# Mutations in a minibinder directed at an ISL3 family transposase

The target is an ISL3 family transposase from Enterococcus cecorum, and the sequence used here may represent a single domain of it.

Target sequence: MSLLNNIKKTCPSTTTFIKKLLSIKDDNITFPTYTDALSEEEVHGVPSKVFSGLLSYPENPYCCPKCGVVGSVIKHTPKASLIQMIPYQNVPTYLRLYKQRYRCKDCDHTFSATTKIVDENCYLSNALKFAILNDLKEKCSMTDIANRYFVSTKTVERILKSYTYEVNPYTYQLPECLLVDEFKGTKDCHSKFCFIFSDGETGKGADPKVAPV

The site under study combines helices, strands and a loop. The binder is a helical miniprotein of 68 residues.

Starting binder sequence: SNEPYYRRVVEESSETILDRSASRAQQRRALRLLQEAIALYAREGDPRNPELVELNGQMRFFALLLQP

Co-folded model of the target and the binder:
């Protein structure tokens, strides 16, 4: 019998402990008994701790999110995602989250239960992303951060780029042709320098690399 | 009742083991205290006690968690 059947057998005590340990704040995530909830596995060739749990809504969704038919939603086979978490005691740590899927009997649309602990189609937990961002604010090197959190330096760079874009939306709104002068002028900064200050205009919002000088 | 002693030890040991900032040595000491408290409670209790079954499961989980 598969690990999935054991994962569905919720154990309240391991659920409480694992949620506290991993800082999981989602009532729809539960964990089985200790034998099935925690394993030691190689992930990308590195010995890691893997927690296995279930994300399922307490009741099937009221209606199909695609066609709107009421009462048409039934459970579909759960699908696992491996989500990287903040390392426990300097050991790479993962959550194998079995996401309950649902199917509309009328239009055959399928969809998964969702959770705020990880973005759609992402393999890094939001807690891990915030921990990396906090260390970047402390001016730790990207190599040190990558080693500490067991991610590539490219991953650290992507997280920083995504956060910087979100905090300063004006850098995204500039036309590509204006950025041909570079942010200080890729070619020639005669007159069309990219606007880089957020509405905050505190100087903290200005990236020195992109600020007009 | 004498319940407060072992319950306090169980609670404090669990908090230490789950504390990401605790050292390995602190966590292993907490696991030993948990084992001793469970053993004391078990000597005076009904072995079929659901609470003892739960505490032993909790202890085994923490032992696995603290494995290198």
């Amino acid at each position: 019998m598969s690990l999935l059947n054991n994962i569905k057998k919720t154990c309240p005590s391991t659920t409480t402990f694992i949620k506290k340990l991993l800082s999981i704040k989602d009532d729809n995530i539960t964990f089985p008994t200790y034998t099935d909830a925690l394993s030691e596995e190689e992930v990308h060739g590195v010995p890691s701790k893997v927690f296995s749990g279930l994300l399922s809504y307490p009741e099937n969704p009221y209606c199909c999110p695609k066609c709107g038919v009421v009462g048409s939603v039934i459970k579909h086979t759960p699908k696992a995602s491996l989500i990287q978490m903040i390392p426990y005691q300097n050991v790479p740590t993962y959550l194998r989250l079995y996401k309950q899927r649902y199917r509309c009997k009328d239009c055959d649309h399928t969809f998964s239960a969702t959770t705020k602990i990880v973005d759609e189609n992402c393999y890094l937990s939001n807690a891990l992303k915030f921990a990396i961002l906090n260390d970047l604010k402390e001016k730790c090197s990207m190599t040190d951060i990558a080693n500490r959190y067991f991610v590539s330096t490219k991953t650290v760079e992507r997280i920083l780029k995504s956060y910087t874009y979100e905090v300063n939306p004006y850098t995204y709104q500039l036309p590509e042709c204006l950025l041909v002068d570079e942010f200080k002028g890729t070619k020639d900064c005669h007159s069309k320098f990219c606007f880089i200050f957020s509405d905050g205009e505190t100087g903290k919002g200005a990236d020195p690399k992109v600020a007009p000088v | 009742s004498n319940e407060p002693y072992y319950r306090r030890v169980v609670e404090e040991s669990s908090e230490t083991i789950l504390d990401r900032s605790a050292s390995r040595a602190q966590q292993r000491r907490a696991l030993r205290l948990l084992q001793e408290a469970i053993a004391l409670y078990a000597r005076e209790g009904d072995p079929r006690n659901p609470e003892l079954v739960e505490l032993n499961g909790q202890m085994r989980f923490f032992a696995l968690l603290l494995q290198p």

On the target, the helical part of the site includes S13, F17, K20, L21 and Y34, the strands contribute L38, E40 and K49, and the loop supplies Y88 and Q89. All structures and binding effects described here come from computation, and none has been measured. Each step is compared with the parent, the best design up to that point.

## Step 1: F61→M

The verdict on the F61→M variant is a greatly improved binder, as predicted. Position 61 lies in binder helix 3. The starting design, with phenylalanine there, cannot be placed reliably on the target, whereas M61 packs against target F17, Y34 and L38. A flexible, unbranched side chain probably adapts to this hydrophobic patch in a way that a rigid ring cannot. The variant becomes the parent.

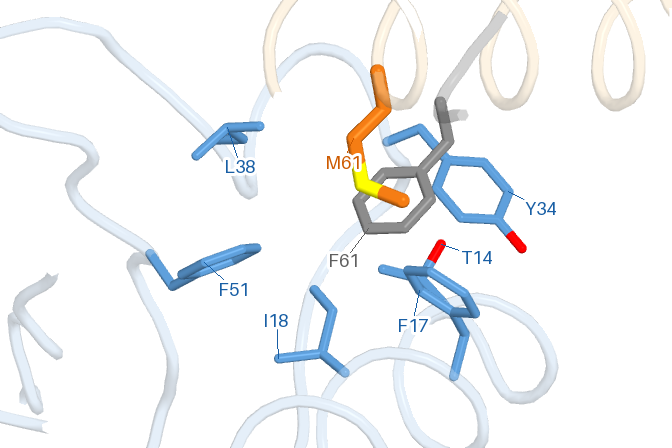
Binder F61→M, with the old side chain in gray, the new one in orange, and target residues including F17, Y34 and L38 in blue. These views use one predicted model apiece and draw its polar contacts as dashes; some don't hold up in repeat predictions, and the text doesn't count them.

## Step 2: E54→Q

The E54→Q substitution is roughly neutral with respect to predicted affinity for the target. At this helix 3 position, glutamate and glutamine each form a hydrogen bond to target S13. The serine hydroxyl can pair with a carboxylate or an amide, so the negative charge appears dispensable. The parent keeps E54.

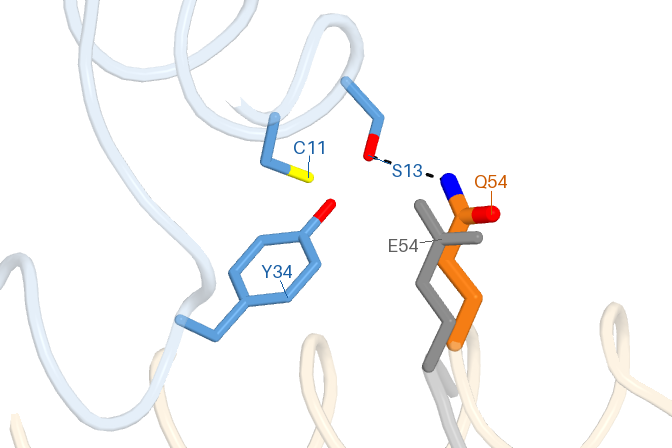
Binder E54→Q beside target C11, S13 and Y34.

## Step 3: Q58→E

In short, Q58→E is expected to give much worse binding. In the parent, Q58 of helix 3 rests against target Y34, and with glutamate the binder has no dependable modelled position. The side chains are nearly the same shape, which suggests that the cost lies in placing a charge against the aromatic ring or in losing the amide's ability to donate a hydrogen bond. Q58 is retained.

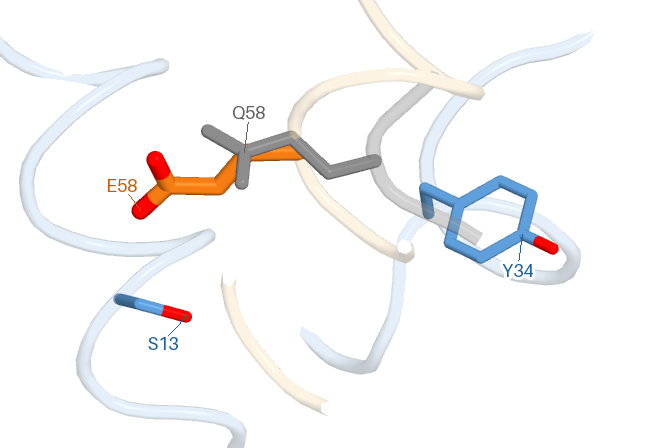
Binder Q58→E with target S13 and Y34.

## Step 4: S14→M, R20→S and Q58→I

For the variant combining S14→M, R20→S and Q58→I, the computed verdict is a severely impaired binder. In the parent, S14 of helix 1 lies against target F17, and the loop residue R20 hydrogen-bonds to the backbone of target L21 and P87. Neither M14 nor S20 keeps a consistent contact. I58 gives up the packing on target Y34 and only grazes S13.

Serine is probably too short to reach the backbone groups that arginine engages, but the loss cannot be divided among the three mutations. None is carried forward.

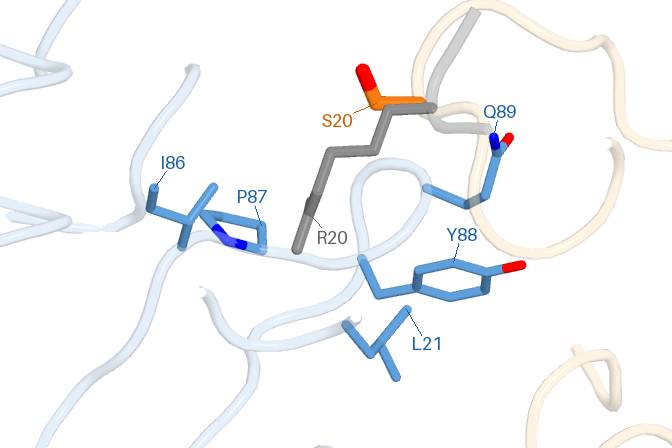
Binder R20→S near target L21 and the stretch from I86 to Q89.

## Step 5: R20→H

The R20→H substitution sharply reduces predicted affinity for the target. The binder loop loses its hydrogen bonds to the backbone of target L21 and P87, and histidine makes only glancing contact with L21 and Q89. Arginine's long side chain ends in a group well suited to donating hydrogen bonds to backbone carbonyls. Histidine, like serine, presumably lacks the necessary reach. R20 stays.

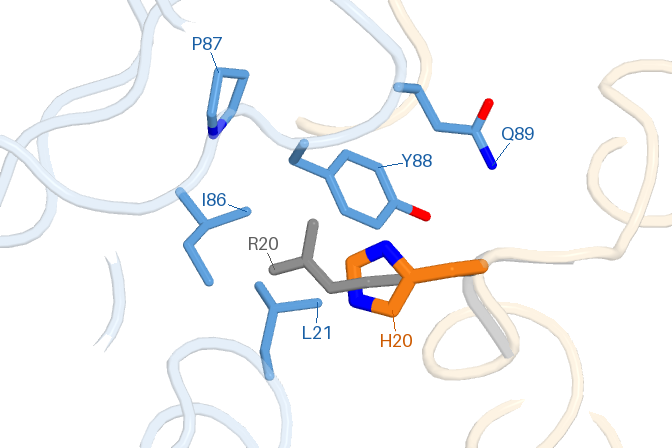
Binder R20→H with target residues including L21, P87 and Q89.

## Step 6: L65→F

Put briefly, the prediction for L65→F is much weaker binding. L65, late in helix 3, sits against target L21, L38 and Y88, and its replacement leaves no convincing arrangement of the complex. Phenylalanine is also hydrophobic, so the likely difficulty is fitting a larger, flat ring into a space that suits leucine. The parent is unchanged.

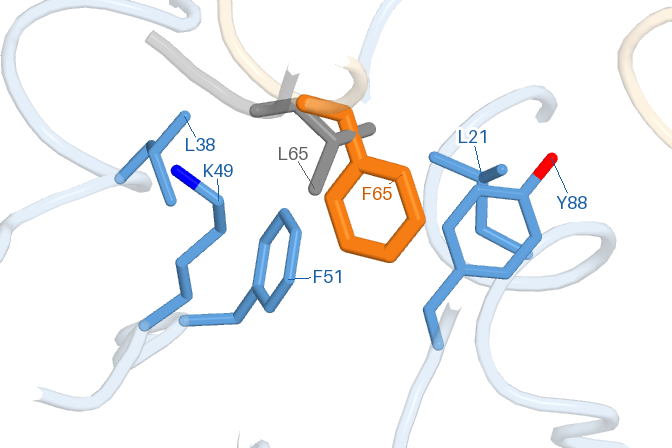
Binder L65→F among target L21, L38, K49, F51 and Y88.

## Step 7: L18→I, Q27→D and L65→F

The variant carrying L18→I, Q27→D and L65→F is predicted to be a far poorer binder. In the parent, L18 of helix 1 packs against target F17, K20 and L21, while Q27 of helix 2 hydrogen-bonds to target Y88 and Q89. The variant has no reliable placement, so its contacts cannot be compared with these. Because L65→F causes a large loss alone, this result says little about the other two mutations. All three are discarded.

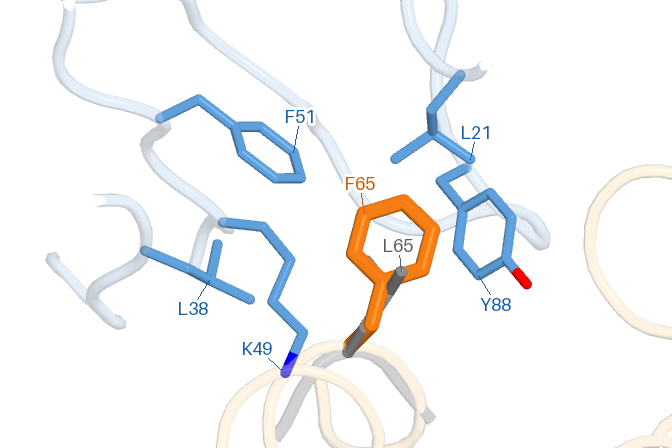
Binder L65→F, with the variant overlaid on the parent's pose, near target residues including L21, L38 and Y88.

## Step 8: L64→M, L65→I and Q67→L

Together, the L64→M, L65→I and Q67→L substitutions greatly reduce modelled affinity. They alter the end of helix 3 and the loop after it. In the parent, L64 packs against target L38 and E40, L65 meets target L21, L38 and Y88, and both L64 and Q67 make backbone hydrogen bonds to target K49.

How the variant would sit on the target is unresolved. Reshaping the leucines may spoil the fit against the target's strands, although no single mutation is isolated. The parent stands.

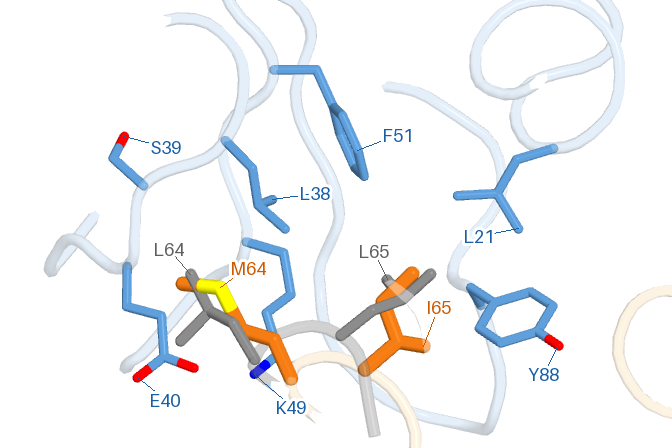
Binder L65→I and L64→M with target residues including L21, L38, E40, K49 and Y88.

## Step 9: Q27→N

The short version for Q27→N is better predicted binding. In helix 2, Q27 hydrogen-bonds to target Y88 and Q89, whereas N27, which carries the same amide on a shorter side chain, only brushes them. These lighter contacts do not explain the gain. The variant becomes the new parent.

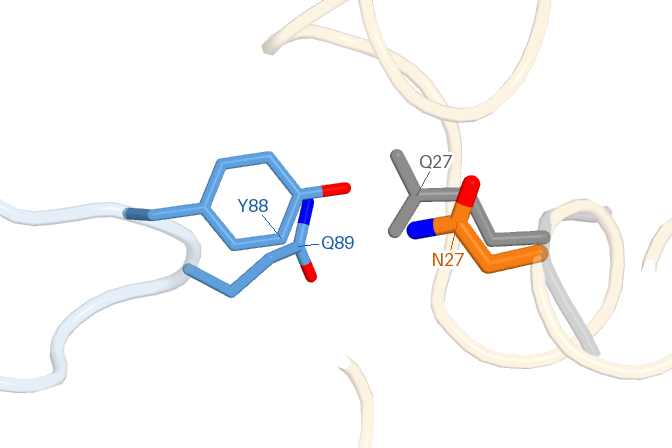
Binder Q27→N next to target Y88 and Q89.

## Step 10: A22→D, G57→A and Q67→S

The computed verdict on the variant with A22→D, G57→A and Q67→S is an improved binder. The loop residue A22 has a backbone hydrogen bond to target Q89, which D22 contacts only faintly. In helix 3, G57 skims target Y34, and A57 skims both Y34 and T35. S67 preserves the backbone hydrogen bond to target K49.

Elsewhere, binder E54 gains packing against target Y34 and binder Q58 gains a hydrogen bond to it. Packing is lost between binder S14 and target F17, and between binder L65 and target L21. Alanine favors helices more than glycine does and may steady the segment facing Y34, but the credit belongs to the set as a whole. All three mutations pass into the parent.

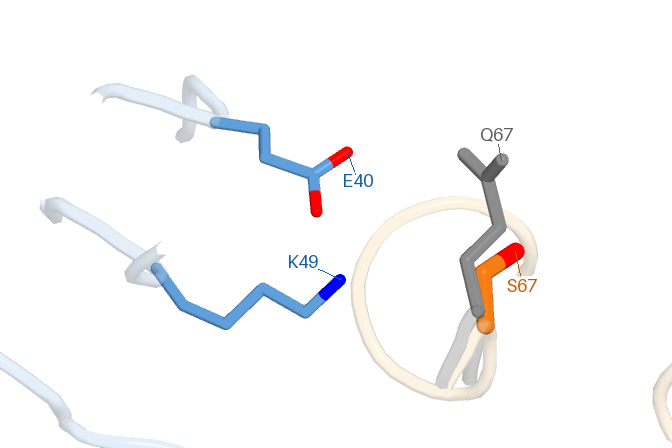
Binder Q67→S with target E40 and K49.

## Step 11: M61→Y

The M61→Y substitution strongly reduces predicted affinity for the target. Methionine nestles against target F17, Y34 and L38, while the tyrosine variant finds no well-defined position. This echoes the starting design with its phenylalanine, and supports the inference that the patch accommodates an aromatic ring poorly at position 61. M61 is kept.

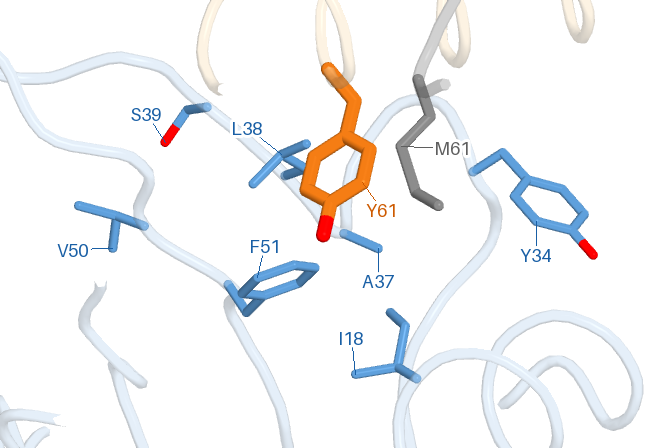
Binder M61→Y, with the variant overlaid on the parent's pose, near target residues including I18, Y34, L38 and F51.

## Step 12: F62→M

In brief, F62→M is expected to leave binding about the same. Either side chain packs against target F17 from helix 3. The variant adds packing of binder V10, S14 and E54 against target C11, F17 and T33, respectively. It loses the backbone hydrogen bond between binder I17 and target Y88, along with the hydrogen bonds from binder E54 and Q58 to target S13 and Y34. These changes may offset one another. The parent retains F62.

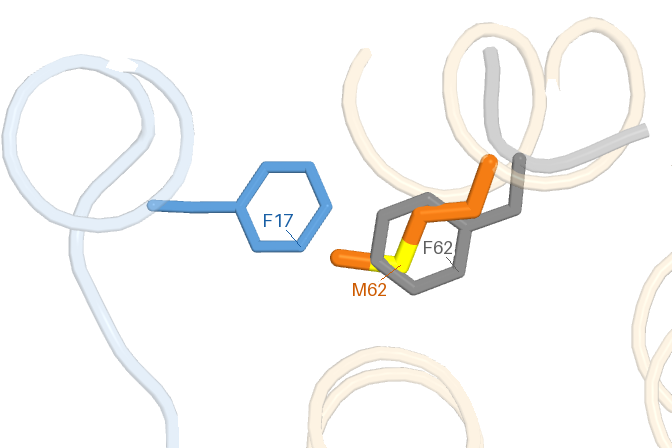
Binder F62→M beside target F17.

## Step 13: S14→W, L18→I and A57→T

With S14→W, L18→I and A57→T, the predicted verdict is a greatly impaired binder. In helix 1, W14 takes over the surface of target F17, K20 and L21 that L18 occupies in the parent, and I18 has no lasting contact. T57 packs against target Y34, and binder L65 regains target L21. However, binder I17 loses its packing on F17, and Y34 loses both its packing with binder E54 and its hydrogen bond with binder Q58.

The larger side chains at positions 14 and 57 may make their contacts at the expense of their neighbors, though the individual effects are not separated. None of the mutations is adopted.

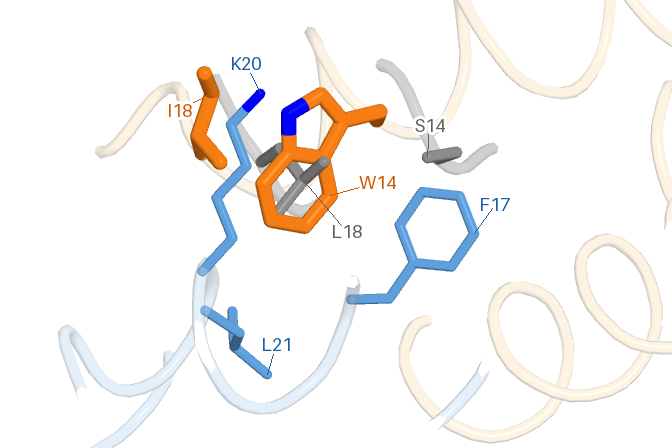
Binder S14→W and L18→I with target F17, K20 and L21.

## Step 14: F62→W

The F62→W substitution lowers computed affinity by a wide margin. F62 packs against target F17, and tryptophan reaches both F17 and Y34. At the same time, binder M61 exchanges its contact with target F17 for one with target I18. Since phenylalanine and methionine are both tolerated at position 62, a plausible explanation is that the bulkier indole disturbs the seating of M61. F62 remains.

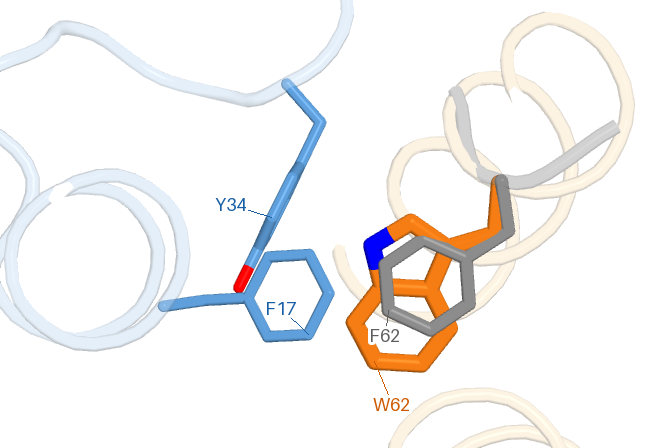
Binder F62→W with target F17 and Y34.

## Step 15: L18→V, L65→H and S67→T

The short version for L18→V, L65→H and S67→T is much worse predicted binding. In the parent, L18 covers target F17, K20 and L21, L65 lies against target L38 and Y88, and S67 has a backbone hydrogen bond to target K49. The variant yields no trustworthy model of the complex. Valine shortens one hydrophobic side chain and histidine makes another polar, so either could contribute, and an effect of threonine cannot be excluded. The parent is retained.

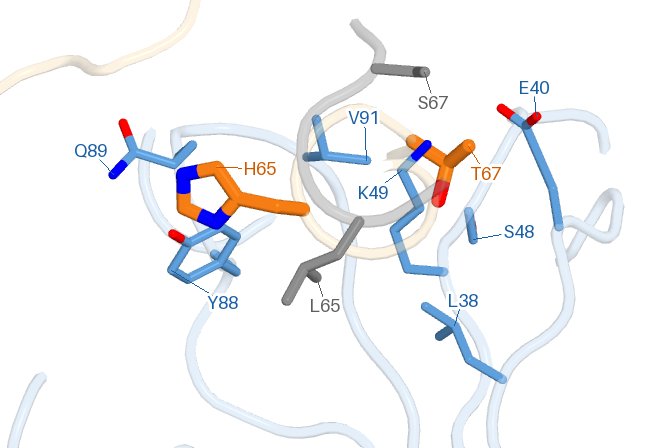
Binder L65→H and S67→T, with the variant overlaid on the parent's pose, near target residues including L38, E40, K49 and Y88.

## The resulting design and the target's preferences

The best design overall is the one from step 10, carrying A22→D, Q27→N, G57→A, F61→M and Q67→S. It is predicted to bind far better than the starting design, and its interface is modelled with confidence.

Final binder sequence: SNEPYYRRVVEESSETILDRSDSRAQNRRALRLLQEAIALYAREGDPRNPELVELNAQMRMFALLLSP

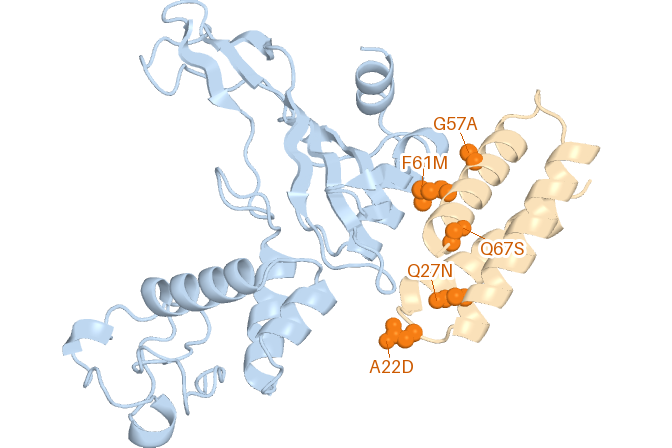
The whole final complex, with the target in pale blue, the binder in pale orange, and side chains that differ from the start as orange spheres.

The predictions favor closely fitted hydrophobic side chains over target F17, L21, Y34 and L38. On the binder, this means methionine at 61, phenylalanine or methionine at 62, and leucine at 65. Binder I17, L18 and L64 extend this packing, although none is tested alone.

Around that core, the favored binder residues are polar: arginine at 20 to reach the target backbone, glutamate or glutamine at 54 for target S13, and glutamine at 58 for target Y34. Asparagine is preferred to glutamine at 27 and hydrogen-bonds to target Q89 in the final model. Backbone hydrogen bonds link binder S21 to target Q89, and binder L64 and S67 to target K49. Binder D22, A57 and S67 are supported only as a group.

The predictions disfavor phenylalanine or tyrosine at binder position 61, tryptophan at 62, phenylalanine at 65, glutamate at 58 and histidine at 20. In the hydrophobic core, a matching shape appears to count for more than added bulk.